The target is a hemerythrin-like domain-containing protein from Bacterioplanes sanyensis.

Target sequence: MEYNECPVLDSEAVNREHDELVRLVNQAEYEAFMGRPARRQLLQLQHYMQQHFQQENSALTALSLPLAEQHQSDHQRLLALVERAYNSGDLDEMLEILTDQLPDAIVQHIDRFDRQAVNWLKRHQHSAA

Starting binder sequence: SNEDGLRFVSDLKEISRRFQNGEISPSEALRAVDEASDEARRADPTISAFNFLFAEVIKAKARAALNQ

Folding the sequences together gives this model.
């Protein structure tokens, strides 16, 4: 997955988190490409996603951001792809998830949900009157 | 750790609730958010960026109240 595939958002901190997500996907993809189950790498990816999505979900709910339920539901879709890759007994299926399905889902998630959330938060950070 | 990030969100939710209910002043809310943010950064530099954006929204609301 290329780093420039992720939409650039109006938050450098959020963009850096997306870069780390890409790094973790790529490290698992590399192992899968080499014909390995990538179990440690997939667990690291899953742990990162679970931790960050739980914190994001709490903030989305607390602020009642637009589309908060749909945003949280999409976090579950991303996690389900990683769980499916981890539980797959088929290296071809795992590689398909890591090279295509998950990168596409990540880009869609960022563009549809993270962009909207960041823009909303930045407006409310500046439009206090 | 994840626990540190979730604690930070919980602290921010409580500060926001107390500020909105008039239990603390705008100045107290600003100070409380800054203290929670500083503690969170010391505890875990990998806390989700959305938490700090949430903190800034609370501070913006408190600052607006000081200007009214």
């Amino acid at each position: 997955m290329e780093y420039n595939e992720c939409p650039v958002l109006d938050s450098e901190a959020v963009n850096r988190e997306h870069d780390e997500l890409v790094r973790l996907v790529n490290q698992a993809e590399y192992e899968a490409f080499m014909g390995r189950p990538a179990r440690r790498q997939l667990l690291q990816l899953q742990h990162y996603m679970q931790q960050h999505f739980q914190q994001e979900n709490s903030a989305l709910t607390a602020l009642s951001l637009p589309l908060a339920e749909q945003h949280q539901s999409d976090h579950q879709r991303l996690l389900a792809l990683v769980e499916r890759a981890y539980n797959s007994g088929d290296l071809d299926e795992m590689l398909e998830i890591l090279t295509d399905q998950l990168p596409d889902a990540i880009v869609q998630h960022i563009d549809r949900f993270d962009r909207q959330a960041v823009n909303w938060l930045k407006r409310h950070q500046h439009s206090a009157a | 750790s994840n626990e540190d990030g979730l604690r930070f969100v919980s602290d921010l939710k409580e500060i926001s609730r107390r500020f909105q209910n008039g239990e603390i002043s705008p100045s107290e809310a600003l100070r409380a958010v800054d203290e929670a943010s500083d503690e969170a950064r010391r505890a875990d530099p990998t806390i989700s960026a959305f938490n700090f954006l949430f903190a800034e929204v609370i501070k913006a609301k408190a600052r607006a109240a000081l200007n009214q």

All structures and binding outcomes here are computed predictions, and none has been measured experimentally.

The first variant carries Asn51→His in the binder's third helix, where the asparagine hydrogen-bonds to target Gln55. Computationally, it binds comparably to the starting design, which remains the template. The histidine gives up that bond and rests against target Ala59 as the binder resettles, so one modest contact probably replaces another.

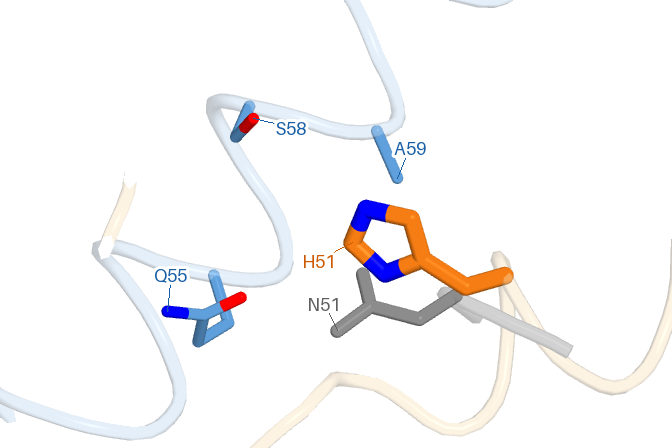
Asn51→His near target Gln55, Ser58 and Ala59, with the old side chain gray, the new one orange and target residues blue. Here and below, any dashes link polar atoms that lie close in one sampled model; only those that persist from model to model count as bonds in the text.

Next door is Phe50→Tyr, at a ring that sits among target Val14, Glu56, Ala117, Val118 and Leu121. The predicted outcome is a gain, and this variant becomes the template. The tyrosine keeps most of those neighbors, exchanges Val118 for Leu60 and hydrogen-bonds to target Asp114. The benefit plausibly comes from a hydroxyl finding a partner in a largely nonpolar pocket.

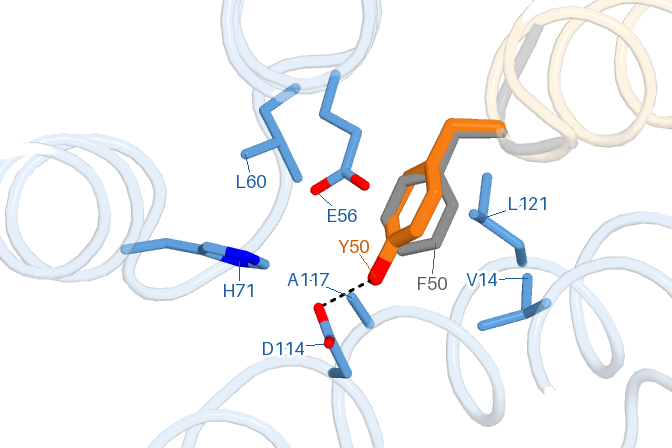
Phe50→Tyr among target Val14, Glu56, Leu60, Asp114, Ala117 and Leu121.

Tyr50→Phe and Asn51→Leu come together, changing the residues that hydrogen-bond to target Asp114 and Gln55, respectively. Predicted affinity goes up, and the pair is carried forward. Phe50 recovers its original contacts, while Leu51 lies against Gln55. The new template differs from the start only by Leu51, so the leucine accounts for the net gain. A flexible nonpolar side chain seems to suit this spot better than a polar one.

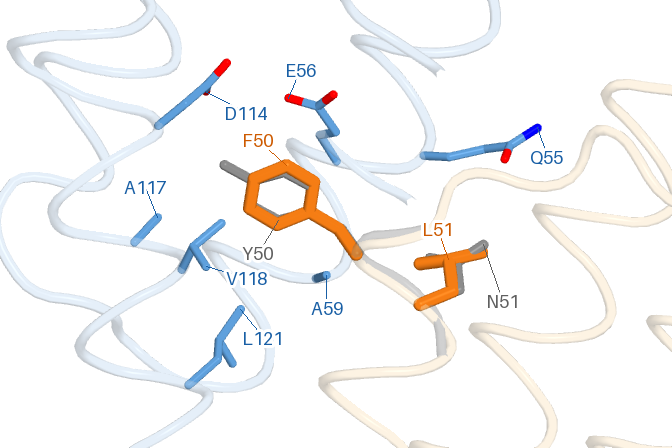
Tyr50→Phe and Asn51→Leu with target Gln55, Ala59, Asp114, Val118 and Leu121.

Ile47→Tyr falls in the binder loop before the third helix, where the isoleucine only grazes target Glu17 and Gln55. In the model, this variant binds far less favorably than the template. Tyrosine adds only a glancing contact with target His52, and binder Val57 loses target Leu121. These small changes hardly explain the drop, though Ile47 may help shape the loop.

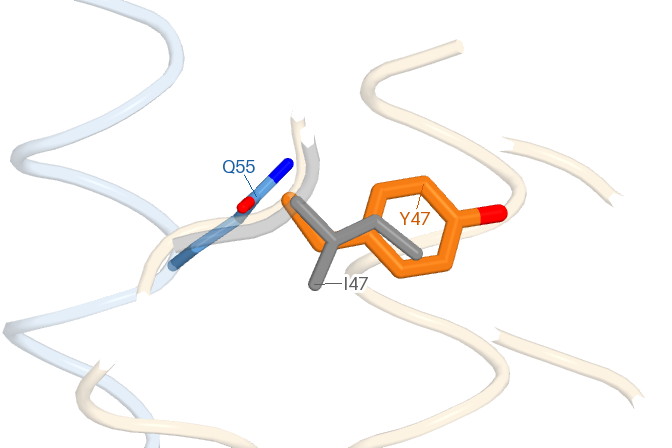
Ile47→Tyr beside target Gln55.

Ser48→Leu is combined with Leu51→Phe. Both old residues touch target Gln55, and the loop serine also hydrogen-bonds to it through its backbone. Against the template, the computed result is a large loss. Leu48 keeps that bond and reaches target His52 and Glu56, while Phe51 adds Ala59. The binder moves, however, and its Asn2 loses hydrogen bonds to target Gln54 and Gln55. The extra bulk may displace it, but either substitution could be responsible.

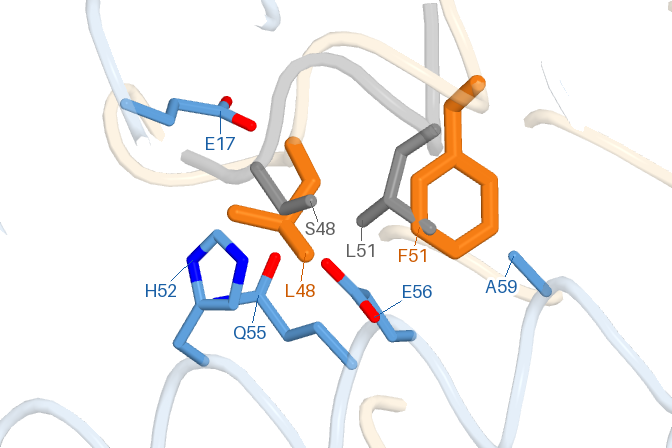
Ser48→Leu and Leu51→Phe near target Glu17, His52, Gln55, Glu56 and Ala59.

The next variant pairs Val9→Glu with Glu56→Asp. Binder Val9, in the first helix, rests against target Ser58, and binder Glu56, in the third, against Gln125. Expected affinity falls sharply. Glu9 hydrogen-bonds to Ser58 and Asp56 still reaches Gln125, but binder Asn2 loses its bonds to Gln54 and Gln55, and binder Leu6 leaves Gln54. A charge at position 9 may unsettle the first helix, although aspartate, a poor helix former, could also contribute.

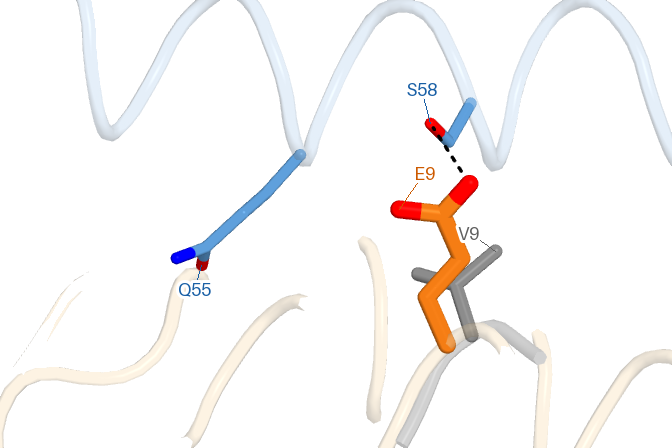
Val9→Glu near target Gln55 and Ser58.

Asn2→Arg comes with Leu51→Tyr. The asparagine touches target Gln51 and hydrogen-bonds to Gln54 and Gln55, while the leucine lies against Gln55. The binder carrying both is predicted to bind much less well than the template. Arg2 retains only Gln54, bonding through its backbone, and Tyr51 finds no lasting partner. Both sites lose contacts, so the cost cannot be assigned to either.

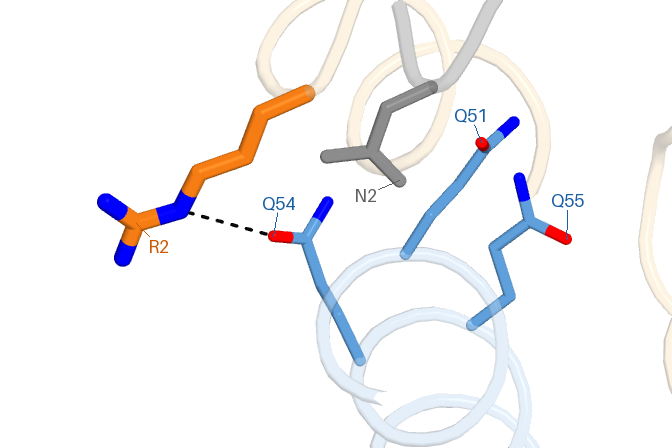
Asn2→Arg near target Gln51, Gln54 and Gln55.

Glu56→Gln removes the charge from the binder residue that leans on target Gln125. The modelled outcome is a wash, and the template stays. Glutamine makes the same contact, suggesting that the charge matters little here.

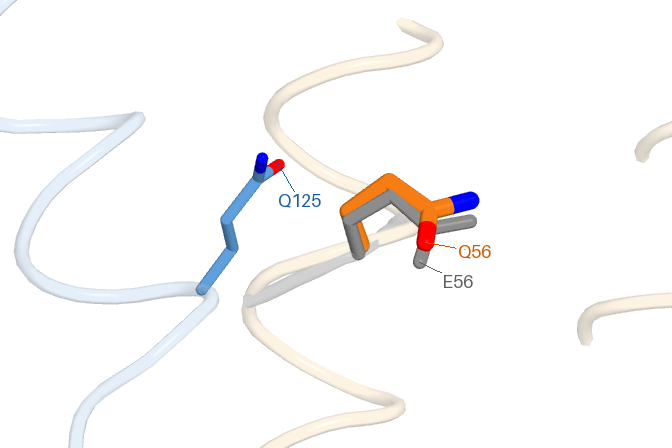
Binder Glu56→Gln beside target Gln125.

Leu53→Glu changes a third-helix residue that lies against target Leu121. Predicted affinity rises, and this variant becomes the template. Glu53 keeps the Leu121 contact, hydrogen-bonds to target Ser11 and forms a salt bridge with target Lys122. Glutamate probably fits because its methylenes can cover the leucine while its carboxylate reaches the polar rim.

The binder also settles into a new position. Its Asn2 trades target Gln51, Gln54 and Gln55 for a hydrogen bond to Ser58, its Val9 moves onto target Ala62 and Leu63, and its Lys13 bonds to the backbone of Ala62.

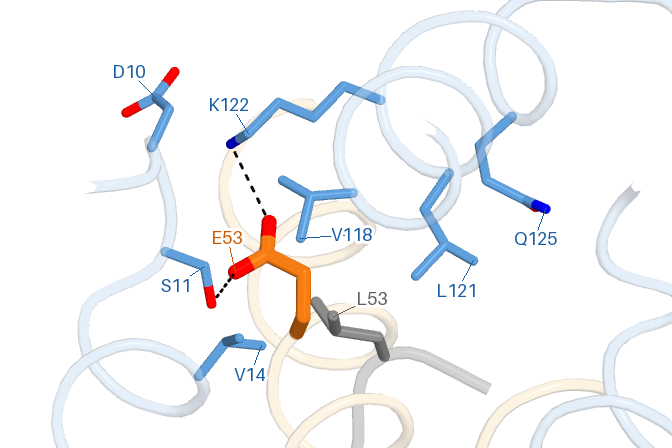
Leu53→Glu near target Ser11, Val14, Leu121 and Lys122.

Leu6→Ile and Val9→Met both alter the first helix, where Leu6 now just brushes target Ser58 and Ala62, and Val9 sits against Ala62 and Leu63. Computationally, the pair binds far less favorably than the template. Ile6 makes no persistent contact, Met9 lies against Ser58 instead, and the binder slides, breaking the bonds from its Asn2 to Ser58 and its Lys13 to Ala62. Methionine may be too long for the valine's place, though it is not tested alone.

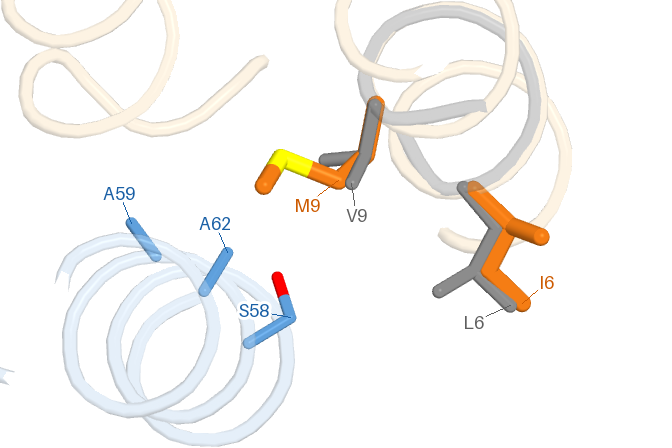
Val9→Met and Leu6→Ile near target Ser58, Ala59 and Ala62, with the old binder superimposed on the new pose.

Ser48→Leu is now tried by itself, replacing a serine that rests against target Gln55. Relative to the template, the prediction is a large loss. The leucine touches target Glu17, His52, Gln55 and Glu56 and makes a backbone hydrogen bond to Gln55. Yet the binder is displaced, with its Val9 and Lys13 both leaving target Ala62. The local contacts seem to come at the expense of the first helix's placement.

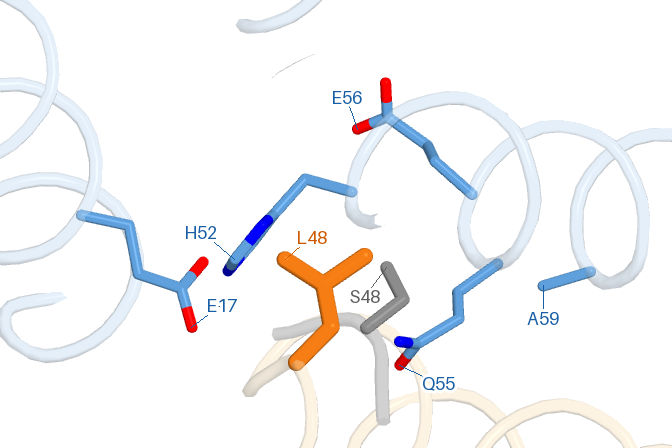
Ser48→Leu among target Glu17, His52, Gln55, Glu56 and Ala59.

Leu6→Ile is next paired with Ile47→Glu. Both old residues are peripheral, Leu6 skimming target Ser58 and Ala62, and Ile47 skimming Glu17 and Gln55. Computed affinity goes down. Ile6 again has no stable partner, Glu47 stays as marginal as the isoleucine, and binder Asp44 gains a hydrogen bond to Gln55. Repulsion from target Glu17 is conceivable, but the contacts neither explain the loss nor separate the substitutions.

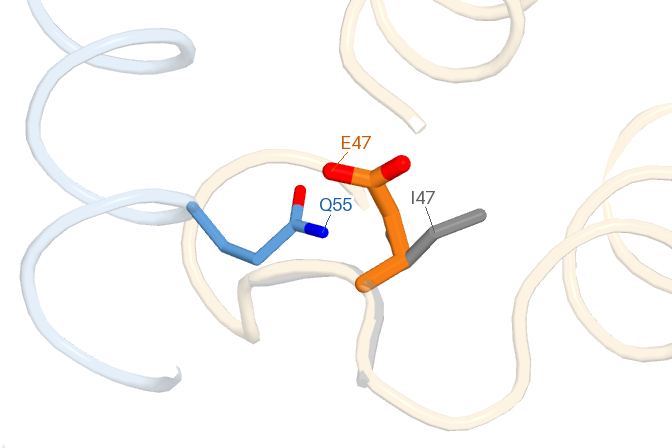
Ile47→Glu beside target Gln55.

Val9→Ile adds one methylene to the side chain nestled against target Ala62 and Leu63. This variant is predicted to bind much more weakly than the template. Ile9 keeps Ala62 but loses Leu63, and binder Val57 loses target Lys122, while new hydrogen bonds form from binder Ser1 and Asp44 to target Gln55. The fit at position 9 appears tight enough that even a little extra volume disturbs it.

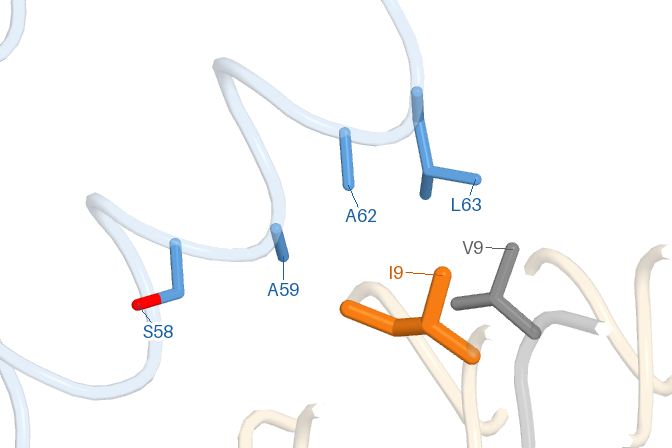
Val9→Ile near target Ser58, Ala59, Ala62 and Leu63.

Phe54→Tyr modifies the third-helix ring that spans target Leu63 and Leu121. With the template as the comparison, predicted binding is about even, and the substitution is not kept. Tyrosine touches both leucines, and binder Phe50 exchanges target Leu60 for Leu65. The ring presumably does the work, since the hydroxyl gains no hydrogen bond to the target.

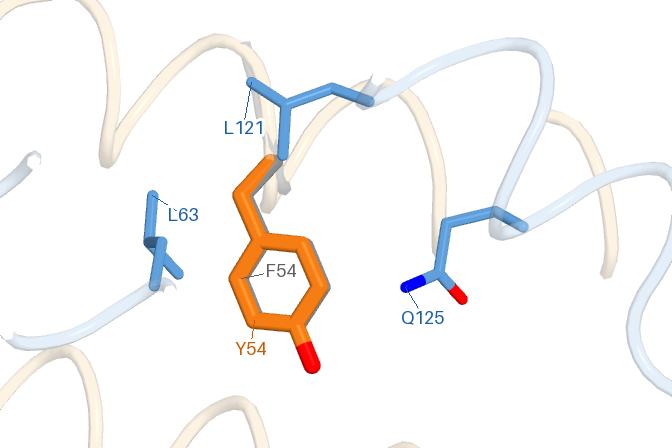
Phe54→Tyr near target Leu63, Leu121 and Gln125.

Ser48→Gly removes the loop side chain that touches target Gln55. Modelled affinity drops steeply. Glycine makes a backbone hydrogen bond to Gln55, but the binder moves much as it does with Leu48, and its Val9 and Lys13 leave target Ala62. Bulk alone therefore cannot explain this position. Serine often caps the start of a helix, and it may do so here for the third helix.

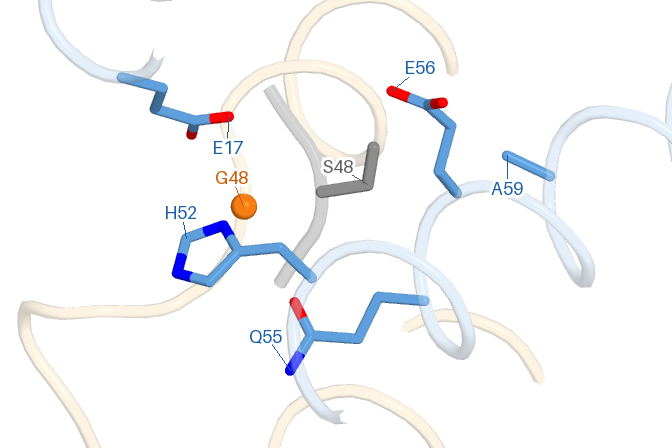
Ser48→Gly among target Glu17, His52, Gln55, Glu56 and Ala59.

Ser48→Pro is combined with Phe54→Tyr, changing the residue against target Gln55 and the ring between target Leu63 and Leu121. Computationally, this binder fares far worse than the template. Pro48 touches target Gln55 and Glu56, and Tyr54 keeps both leucines. In the loop, binder Thr46 leaves target Gln51 and, along with Asp44, hydrogen-bonds to Gln55. Since Tyr54 alone is neutral, proline is the likely cause, consistent with a structural role for the serine.

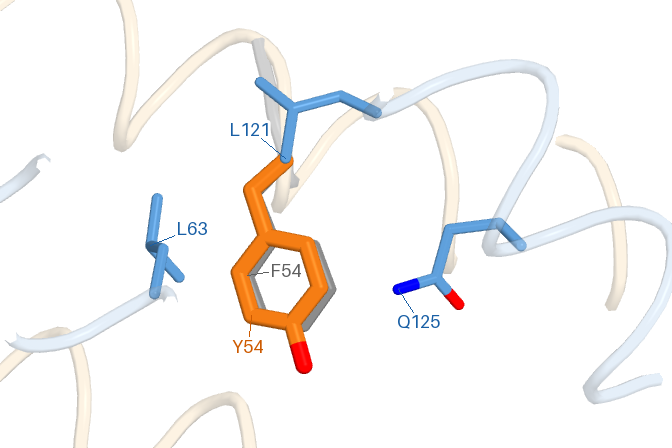
Phe54→Tyr, from the variant also carrying Ser48→Pro, near target Leu63, Leu121 and Gln125.

Val9→Ile is paired with Glu53→Leu. The valine touches target Ala62 and Leu63, and the glutamate engages Ser11, Leu121 and Lys122. The predicted outcome is a loss against the template. Leu53 keeps only Leu121, and the binder returns toward its earlier position, with Ile9 against target Gln55 and Ser58. The drop is smaller than for Ile9 alone, so the effects do not simply add, perhaps because that position leaves isoleucine more room.

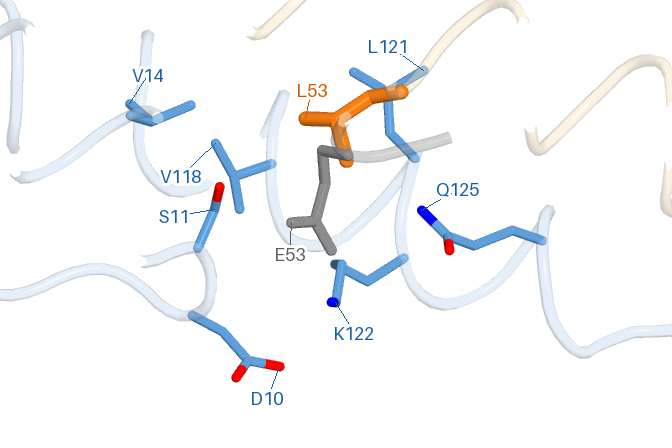
Glu53→Leu near target Ser11, Val14, Leu121 and Lys122.

The best design overall carries Asn51→Leu and Leu53→Glu. It is predicted to bind far better than the starting design, and its interface is modelled with confidence.

Final binder sequence: SNEDGLRFVSDLKEISRRFQNGEISPSEALRAVDEASDEARRADPTISAFLFEFAEVIKAKARAALNQ

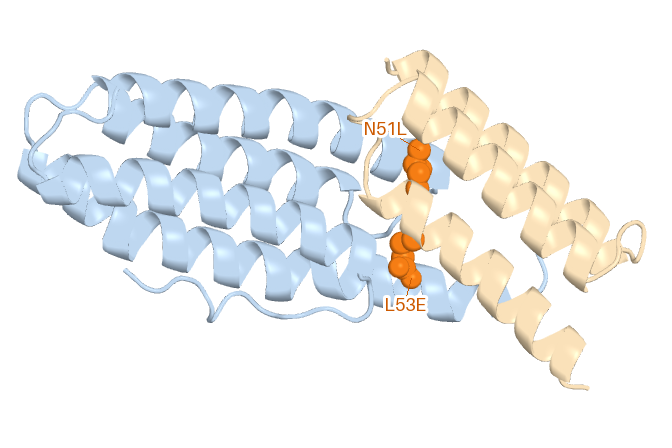
The whole final complex, with the target pale blue, the binder pale orange and the side chains at binder positions 51 and 53 as orange spheres.

The predictions favor a binder whose third helix presents a nonpolar face to this target. Binder Ala49 sits against target Ala13, Val14 and Glu17, and Phe50 fills the pocket that includes Val14, Leu60, Ala117 and Val118. Tyrosine also suits position 50, though it is untested alongside Leu51. Position 51 does best with leucine, which ends up against target Ala59 and Leu63, and position 54 accepts either phenylalanine or tyrosine across Leu63 and Leu121. At the rim, the models favor glutamate at position 53, reaching target Ser11 and Lys122, while position 56 tolerates glutamate or glutamine.

On the binder's first helix, the favored arrangement has a compact Val9 against target Ala62 and Leu63, flanked by hydrogen bonds from Asn2 to target Ser58 and from Lys13 to the Ala62 backbone. The loop is best left with Ile47 and Ser48. The predictions argue against enlarging position 9, putting tyrosine at 47, or replacing Ser48 with leucine, glycine or proline. Phenylalanine and tyrosine at 51 are also suspect, though each is seen only with another substitution. Extra contacts at one residue are not enough for a predicted gain, especially when the first helix loses its footing in exchange.